Researcher: The target is a bacterial PilT domain protein with this sequence: MRQLLDTHIFIWFVMGDPRISVSIRSQIENNENLVSLASVWEMAIKHSIGKLNFDLAFDEFIEQQIIRNGIELLPITINHITVVAALPLHHRDPFDRILIAQALVENIPILSADKIFDLYPIRRIW

The starting design is a 71-residue minibinder: SKLEKMRDKVKKAVAKGPNEEEFEELIFEFLKFVVENEDEFDKNGDSDWKIIEKVFQYLVKEYAKPLKENQ

Computed backbone of the complex, before any changes:
């Protein structure tokens, strides 16, 4: 099953953070995981201002996680952008809006602890 | 406020009729601004996030407009 990881879920998973339960860890390990370029961009910005740190250069870290965990990067297409422009307004940050649009267009569930995604016609796994 | 200044900057830049690359640069600049200041926006509550959401919606809508004037 293809599934989209939100930014926090991806970070927690790769860092071994216990906020990822055994059940959710199994869900990630036994399915095809997508990470949006929007999430990569968000992480790159946070890394550049010191709010997110790794032992490696950021690009090396991302490349290792894609290879090591078989994670697919999901590019942002015109179809995704068109849907972002039409999403109902629920005071969400731009990165979340991009993820919601991608989940809608790709017809895939999103793994996220944030219940705000339930306001949209997408499937949230947590 | 710096959010109001950024909103005005975005509106002025879009009004100049940017090309695709200039739009993408403007979107990335806005997103960087949002991440850099997110702690402040969280402290100010939903009012800042309402403005951010509308500015982003405006940017994406204008960027997504198909304008194919081929000659």
């Amino acid at each position: 099953m293809r599934q989209l990881l939100d930014t926090h879920i991806f970070i927690w998973f790769v860092m071994g953070d216990p906020r990822i339960s055994v059940s959710i860890r199994s869900q990630i390990e036994n399915n095809e995981n997508l990470v949006s370029l929007a999430s990569v961009w968000e992480m790159a910005i946070k890394h550049s201002i010191g709010k997110l740190n790794f032992d490696l250069a950021f690009d090396e870290f991302i490349e290792q996680q894609i290879i090591r965990n078989g994670i697919e990067l999901l590019p942002i297409t015109i179809n995704h952008i068109t849907v972002v422009a039409a999403l109902p307004l629920h005071h969400r940050d731009p990165f979340d809006r991009i993820l919601i649009a991608q989940a809608l267009v790709e017809n895939i569930p999103i793994l996220s602890a944030d219940k705000i995604f339930d306001l949209y016609p997408i499937r949230r796994i947590w | 406020s710096k959010l109001e200044k950024m909103r005005d900057k975005v509106k002025k830049a879009v009004a100049k009729g940017p090309n695709e690359e200039e739009f993408e640069e403007l979107i990335f600049e806005f997103l960087k601004f949002v991440v850099e200041n997110e702690d402040e926006f969280d402290k100010n509550g939903d009012s800042d996030w309402k403005i951010i959401e509308k500015v982003f919606q405006y940017l994406v809508k204008e960027y997504a407009k198909p304008l194919k004037e081929n000659q």

How does it sit on the target?

Modeller: All structures and binding outcomes here are computed predictions, not observations. The binder uses its second and third helices. On helix 2, F28, L31, K32 and V35 cover a patch around target W41, I45 and F95, while E38 and D39 form salt bridges with target K46 and K51. On helix 3, W49 and E53 meet the target loop from L89 to D93, and F56 and V60 lie against target residues including I81, V84 and I98.

Researcher: Suppose the binder takes the change K32→F. What happens to binding?

Modeller: Predicted binding increases. The lysine on helix 2 touches target I45, and phenylalanine keeps that contact while also reaching I49. An aromatic ring probably suits these nonpolar side chains better than a charged residue does. This mutant becomes the template, the best design so far, on which further changes are made.

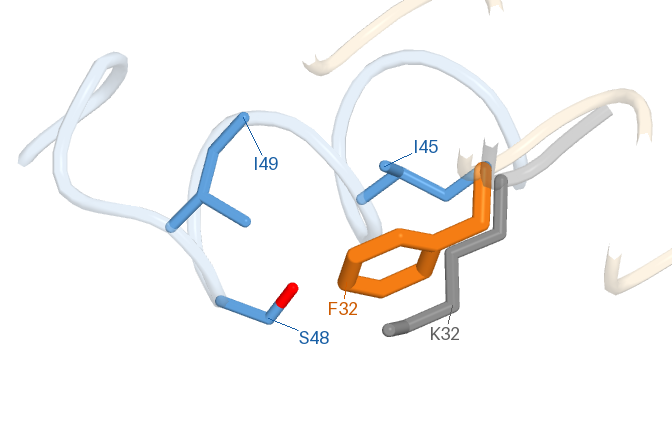
K32→F beside target I45, S48 and I49, with the old side chain gray, the new one orange and target residues blue. Dashes in these pictures mark polar contacts in a single prediction; the discussion ignores those that don't recur across predictions.

Researcher: Would F28→A hurt how the binder sticks?

Modeller: No, it is predicted to help. Alanine still touches target W41 from helix 2, although binder L67 loses contact with target I78. The smaller side chain may let the helix settle more comfortably against the tryptophan. The template now includes A28.

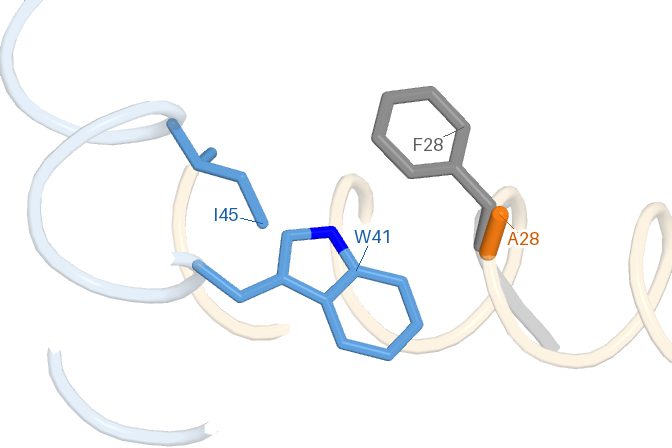
F28→A beside target W41 and I45.

Researcher: Does A28→V make it bind better?

Modeller: No, it is predicted to bind far worse. Valine also touches target W41, but binder F32 loses target I49, despite contacts gained elsewhere. Since alanine outperforms both larger residues, space here may be limited, and valine's branching is also less favorable in a helix. A28 stays.

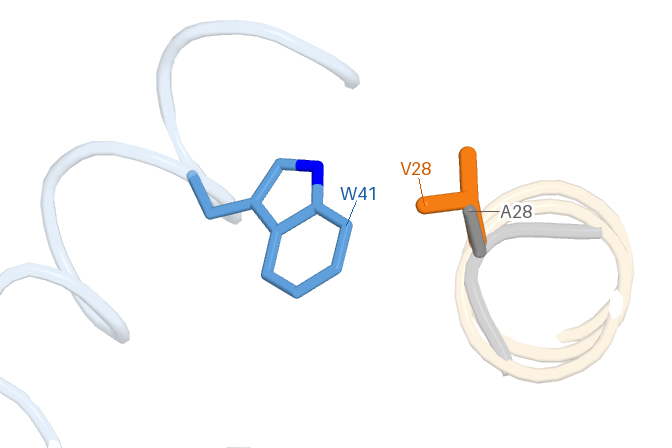
A28→V beside target W41.

Researcher: Can you tell me whether binding gets worse or better with V35→R + K50→S + F56→I?

Modeller: Much worse, by prediction. In the template, V35 rests on target I45, K46 and F95, K50 on target H91, and F56 on target V84, P94 and I98. The mutant cannot be placed reliably, so its contacts are unknown. Arginine near target K46, or losing the ring at binder position 56, could be costly, but no single change can be blamed. None is kept.

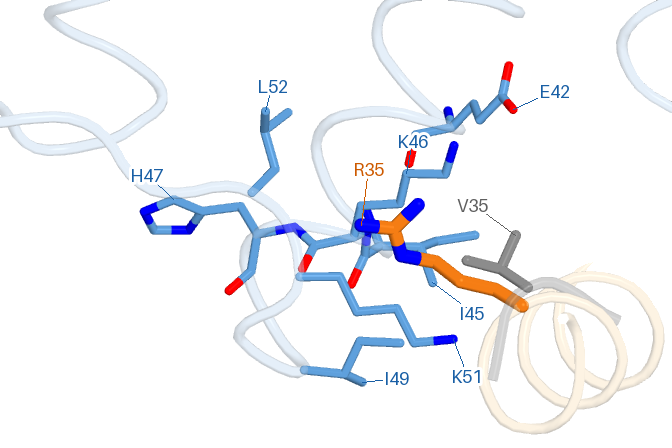
V35→R, laid onto the earlier design's pose, among target residues including I45, K46, I49 and K51.

Researcher: How does L31→W stack up against the template?

Modeller: Far behind it in predicted binding. The leucine on helix 2 nestles among target W41, P94 and F95. With tryptophan, no dependable binding arrangement emerges, which suggests that the space cannot take such a large ring system. L31 stays.

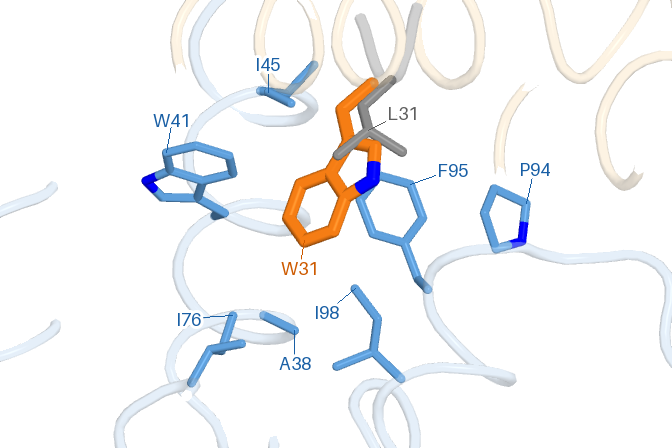
L31→W among target residues including W41, I45, P94 and F95.

Researcher: Evaluate Q57→N: better binder, worse binder, or equivalent?

Modeller: A worse binder, as modelled. From helix 3, glutamine hydrogen-bonds to the backbone of target A85 and L87. Asparagine still touches A85 but bonds to target R97 instead. Being one carbon shorter, it probably cannot reach the original backbone partners. The template keeps Q57.

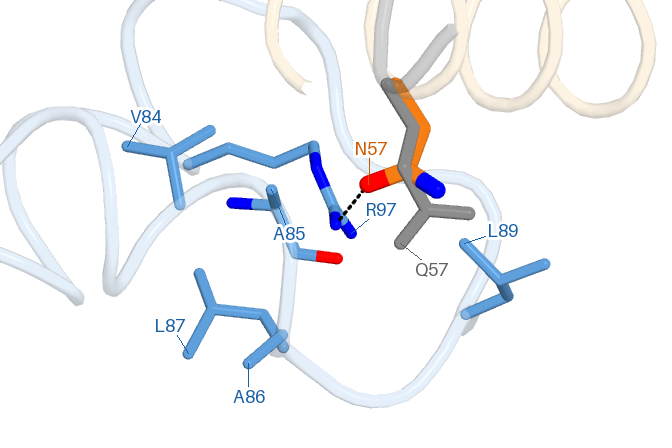
Q57→N near target A85, L87 and R97.

Researcher: If E53→M + F56→V + L67→F go in together, what happens to binding?

Modeller: Predicted binding decreases sharply. Binder E53 hydrogen-bonds to the backbone of target H90, H91 and R92 and forms a salt bridge with R97, a role methionine cannot fill. Valine offers less nonpolar surface than binder F56, while binder L67 only grazes target I78 to begin with. The mutant's placement is uncertain and the effects cannot be separated. The template stands.

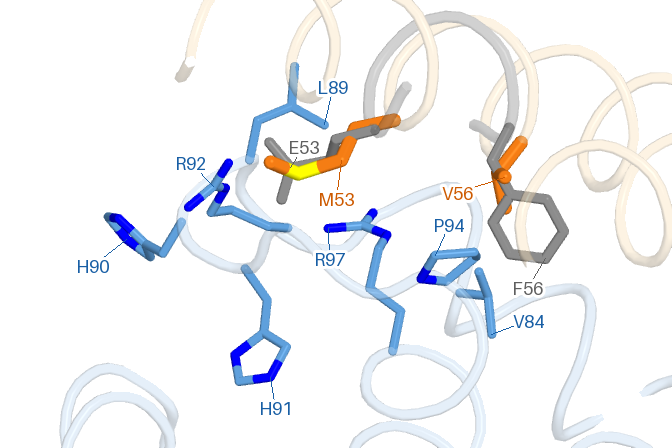
E53→M + F56→V near target V84, H90, H91, R92, P94 and R97.

Researcher: Would W49→Y hurt binding?

Modeller: Yes, it is predicted to hurt badly. Tryptophan on helix 3 lies against target H91 and D93, whereas tyrosine touches R92 instead. The broader ring system seems to cover this loop in a way the smaller aromatic cannot. W49 stays.

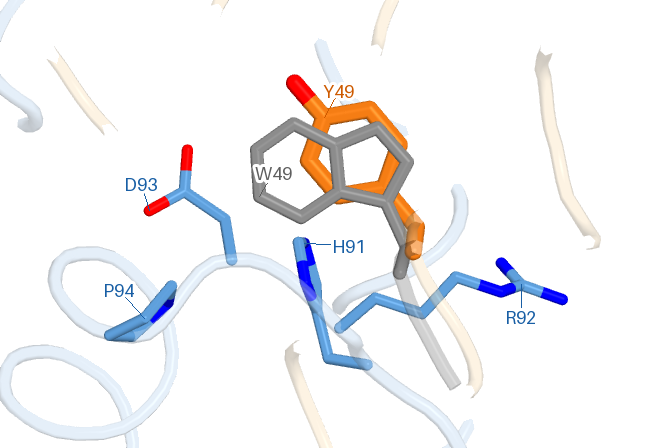
W49→Y beside target H91, R92, D93 and P94.

Researcher: Does A64→L make the binder hold the target better?

Modeller: Yes, computed binding goes up. Alanine on helix 3 hardly reaches target I81, while leucine sits against it. That added nonpolar contact plausibly outweighs the loss of binder V34's contact with target P94 and binder V35's backbone hydrogen bond to target K51. L64 joins the template.

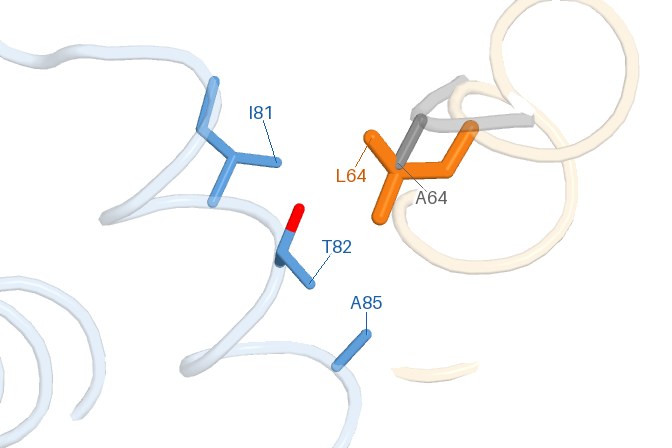
A64→L beside target I81, T82 and A85.

Researcher: Does binding get worse or better with E53→V?

Modeller: It is expected to get far worse. Valine touches target L89, R92 and R97 but gives up glutamate's hydrogen bonds to the loop backbone and its salt bridge. Binder W49 also shifts from target H91 and D93 to R92. Glutamate probably anchors this part of the interface, and it stays.

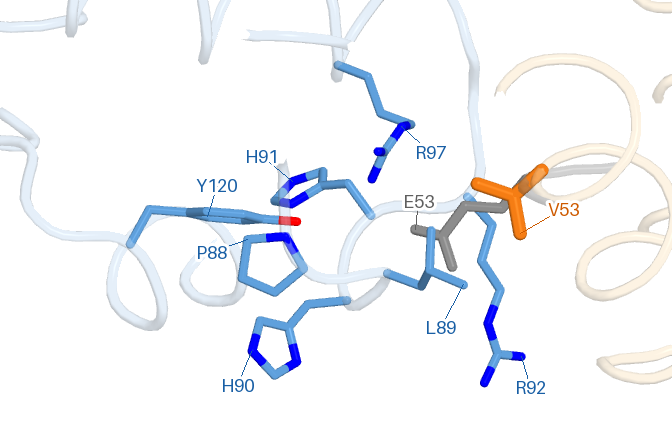
E53→V near target L89, H90, H91, R92 and R97.

Researcher: How does E53→N compare with the template?

Modeller: Far behind it in modelled binding. Asparagine keeps hydrogen bonds to the backbone of target H90 and R92, but loses the one to H91, the R97 salt bridge and the surrounding packing. Polarity alone appears insufficient without glutamate's reach and charge. E53 is retained.

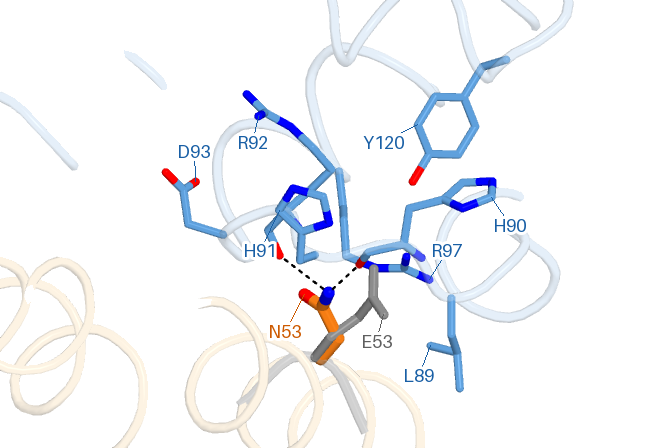
E53→N near target H90, H91, R92 and R97.

Researcher: Evaluate I52→V: better, worse, or equivalent?

Modeller: About equivalent in predicted binding. Either side chain meets target P94 from helix 3, so isoleucine's extra carbon seems to matter little. The template keeps I52.

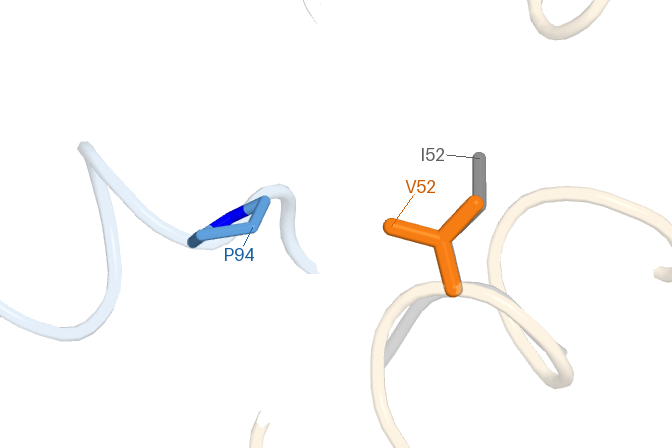
I52→V beside target P94.

Researcher: Suppose the mutant is E36→V + K50→A + E53→N. What happens to binding?

Modeller: Computed binding drops steeply. Binder V36 gains firmer contact with target I49, and binder A50 still touches target H91. Binder N53, however, keeps only a contact with target L89 and a hydrogen bond to the R92 backbone. Since E53→N is very damaging alone, it probably explains the drop. None of these changes is kept.

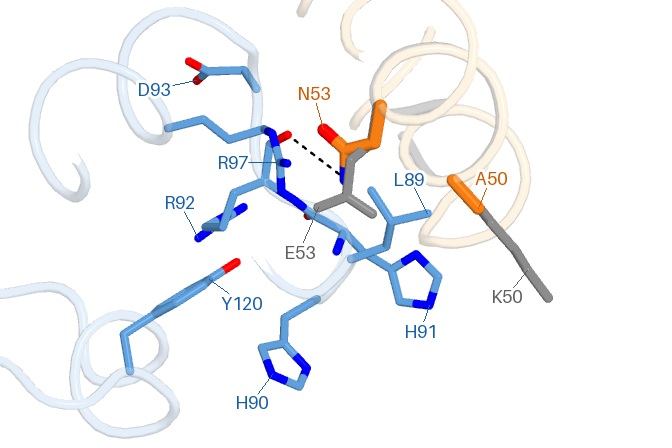
E53→N + K50→A near target L89, H91, R92 and R97.

Researcher: Would E36→V + K50→F + P66→T hurt how it sticks?

Modeller: No, the combination is expected to help. On helix 2, E36 only brushes target I49 and K51, whereas valine rests against I49. On helix 3, phenylalanine replaces lysine against target H91, perhaps offering a better surface for the histidine ring. Binder position 66 makes no lasting contact either way, and binder K54 loses target L89. No change can be credited alone, and all three enter the template.

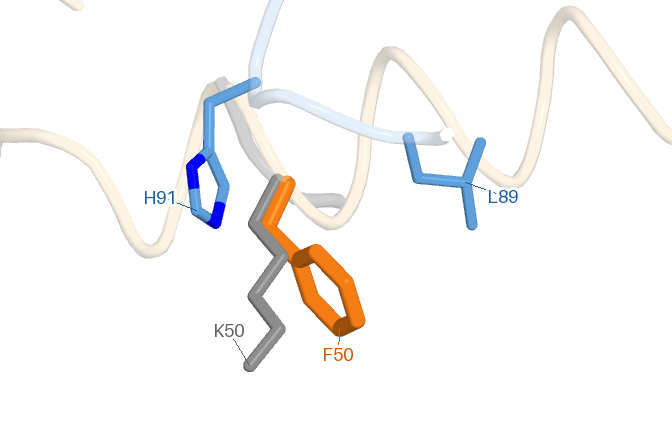
K50→F beside target L89 and H91.

Researcher: Does E21→K + S47→E + Y58→F improve binding?

Modeller: No, predicted binding stays about the same. Position 21 on helix 2 and positions 47 and 58 on helix 3 have no consistent contact with the target before or after, which probably explains why. The template is unchanged.

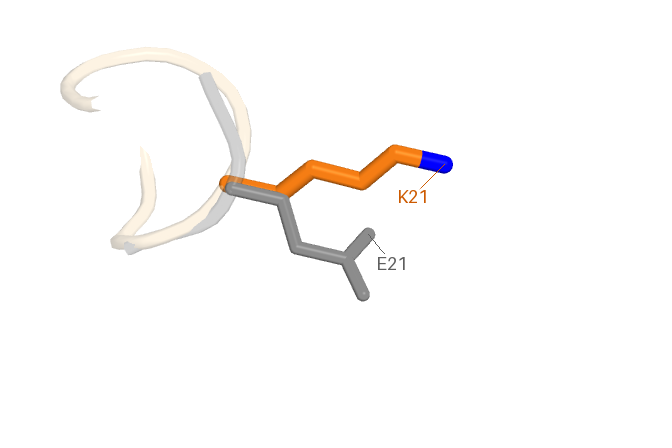
E21→K, with no target residue close enough to be drawn.

Researcher: Can you tell me whether V35→A makes binding worse or better?

Modeller: Worse, the prediction says. Alanine on helix 2 still touches target I45 and F95 but no longer reaches K46, and binder E38 ends up near the similarly charged target D93. Thinner packing and repulsion may outweigh a new backbone hydrogen bond between binder V36 and target K51. V35 stays.

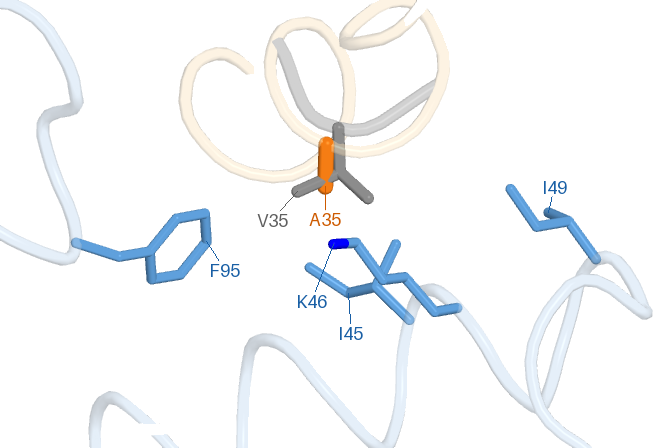
V35→A among target I45, K46, I49 and F95.

Researcher: Which design is best overall?

Modeller: The one carrying F28→A + K32→F + E36→V + K50→F + A64→L + P66→T. It is predicted to bind far better than the start, with a confidently modelled interface. Its sequence is: SKLEKMRDKVKKAVAKGPNEEEFEELIAEFLFFVVVNEDEFDKNGDSDWFIIEKVFQYLVKEYLKTLKENQ

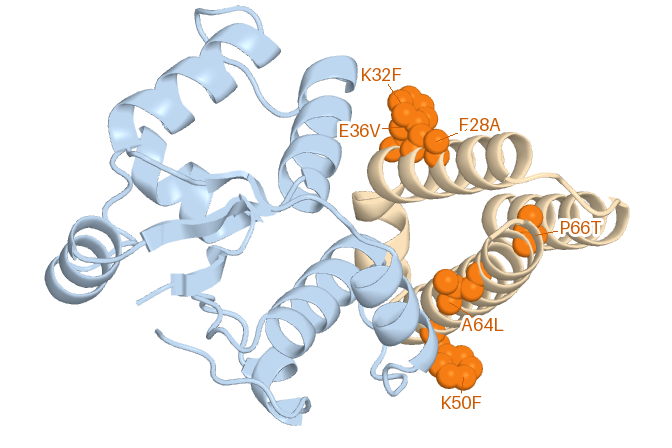
The whole final complex, with the target pale blue, the binder pale orange and side chains that differ from the start as orange spheres.

Researcher: What does this target want from a binder?

Modeller: On helix 2, the predictions favor nonpolar side chains sized to the target surface around W41, I45, I49 and F95. That means alanine at 28, leucine at 31, phenylalanine at 32 and valine at 35. They argue against valine at 28, tryptophan at 31 and alanine at 35.

On helix 3, they favor glutamate at 53 to bond with the target's loop backbone and R97, glutamine at 57 to reach the backbone of target A85 and L87, tryptophan at 49 against target H91 and D93, and leucine at 64 against target I81. The smaller replacements at binder positions 49, 53 and 57 all weaken predicted binding, even when chemically similar, whereas 52 tolerates valine. Binder V36, F50 and F56 also supply nonpolar contacts in the favored design, though the evidence for them comes only from combined changes.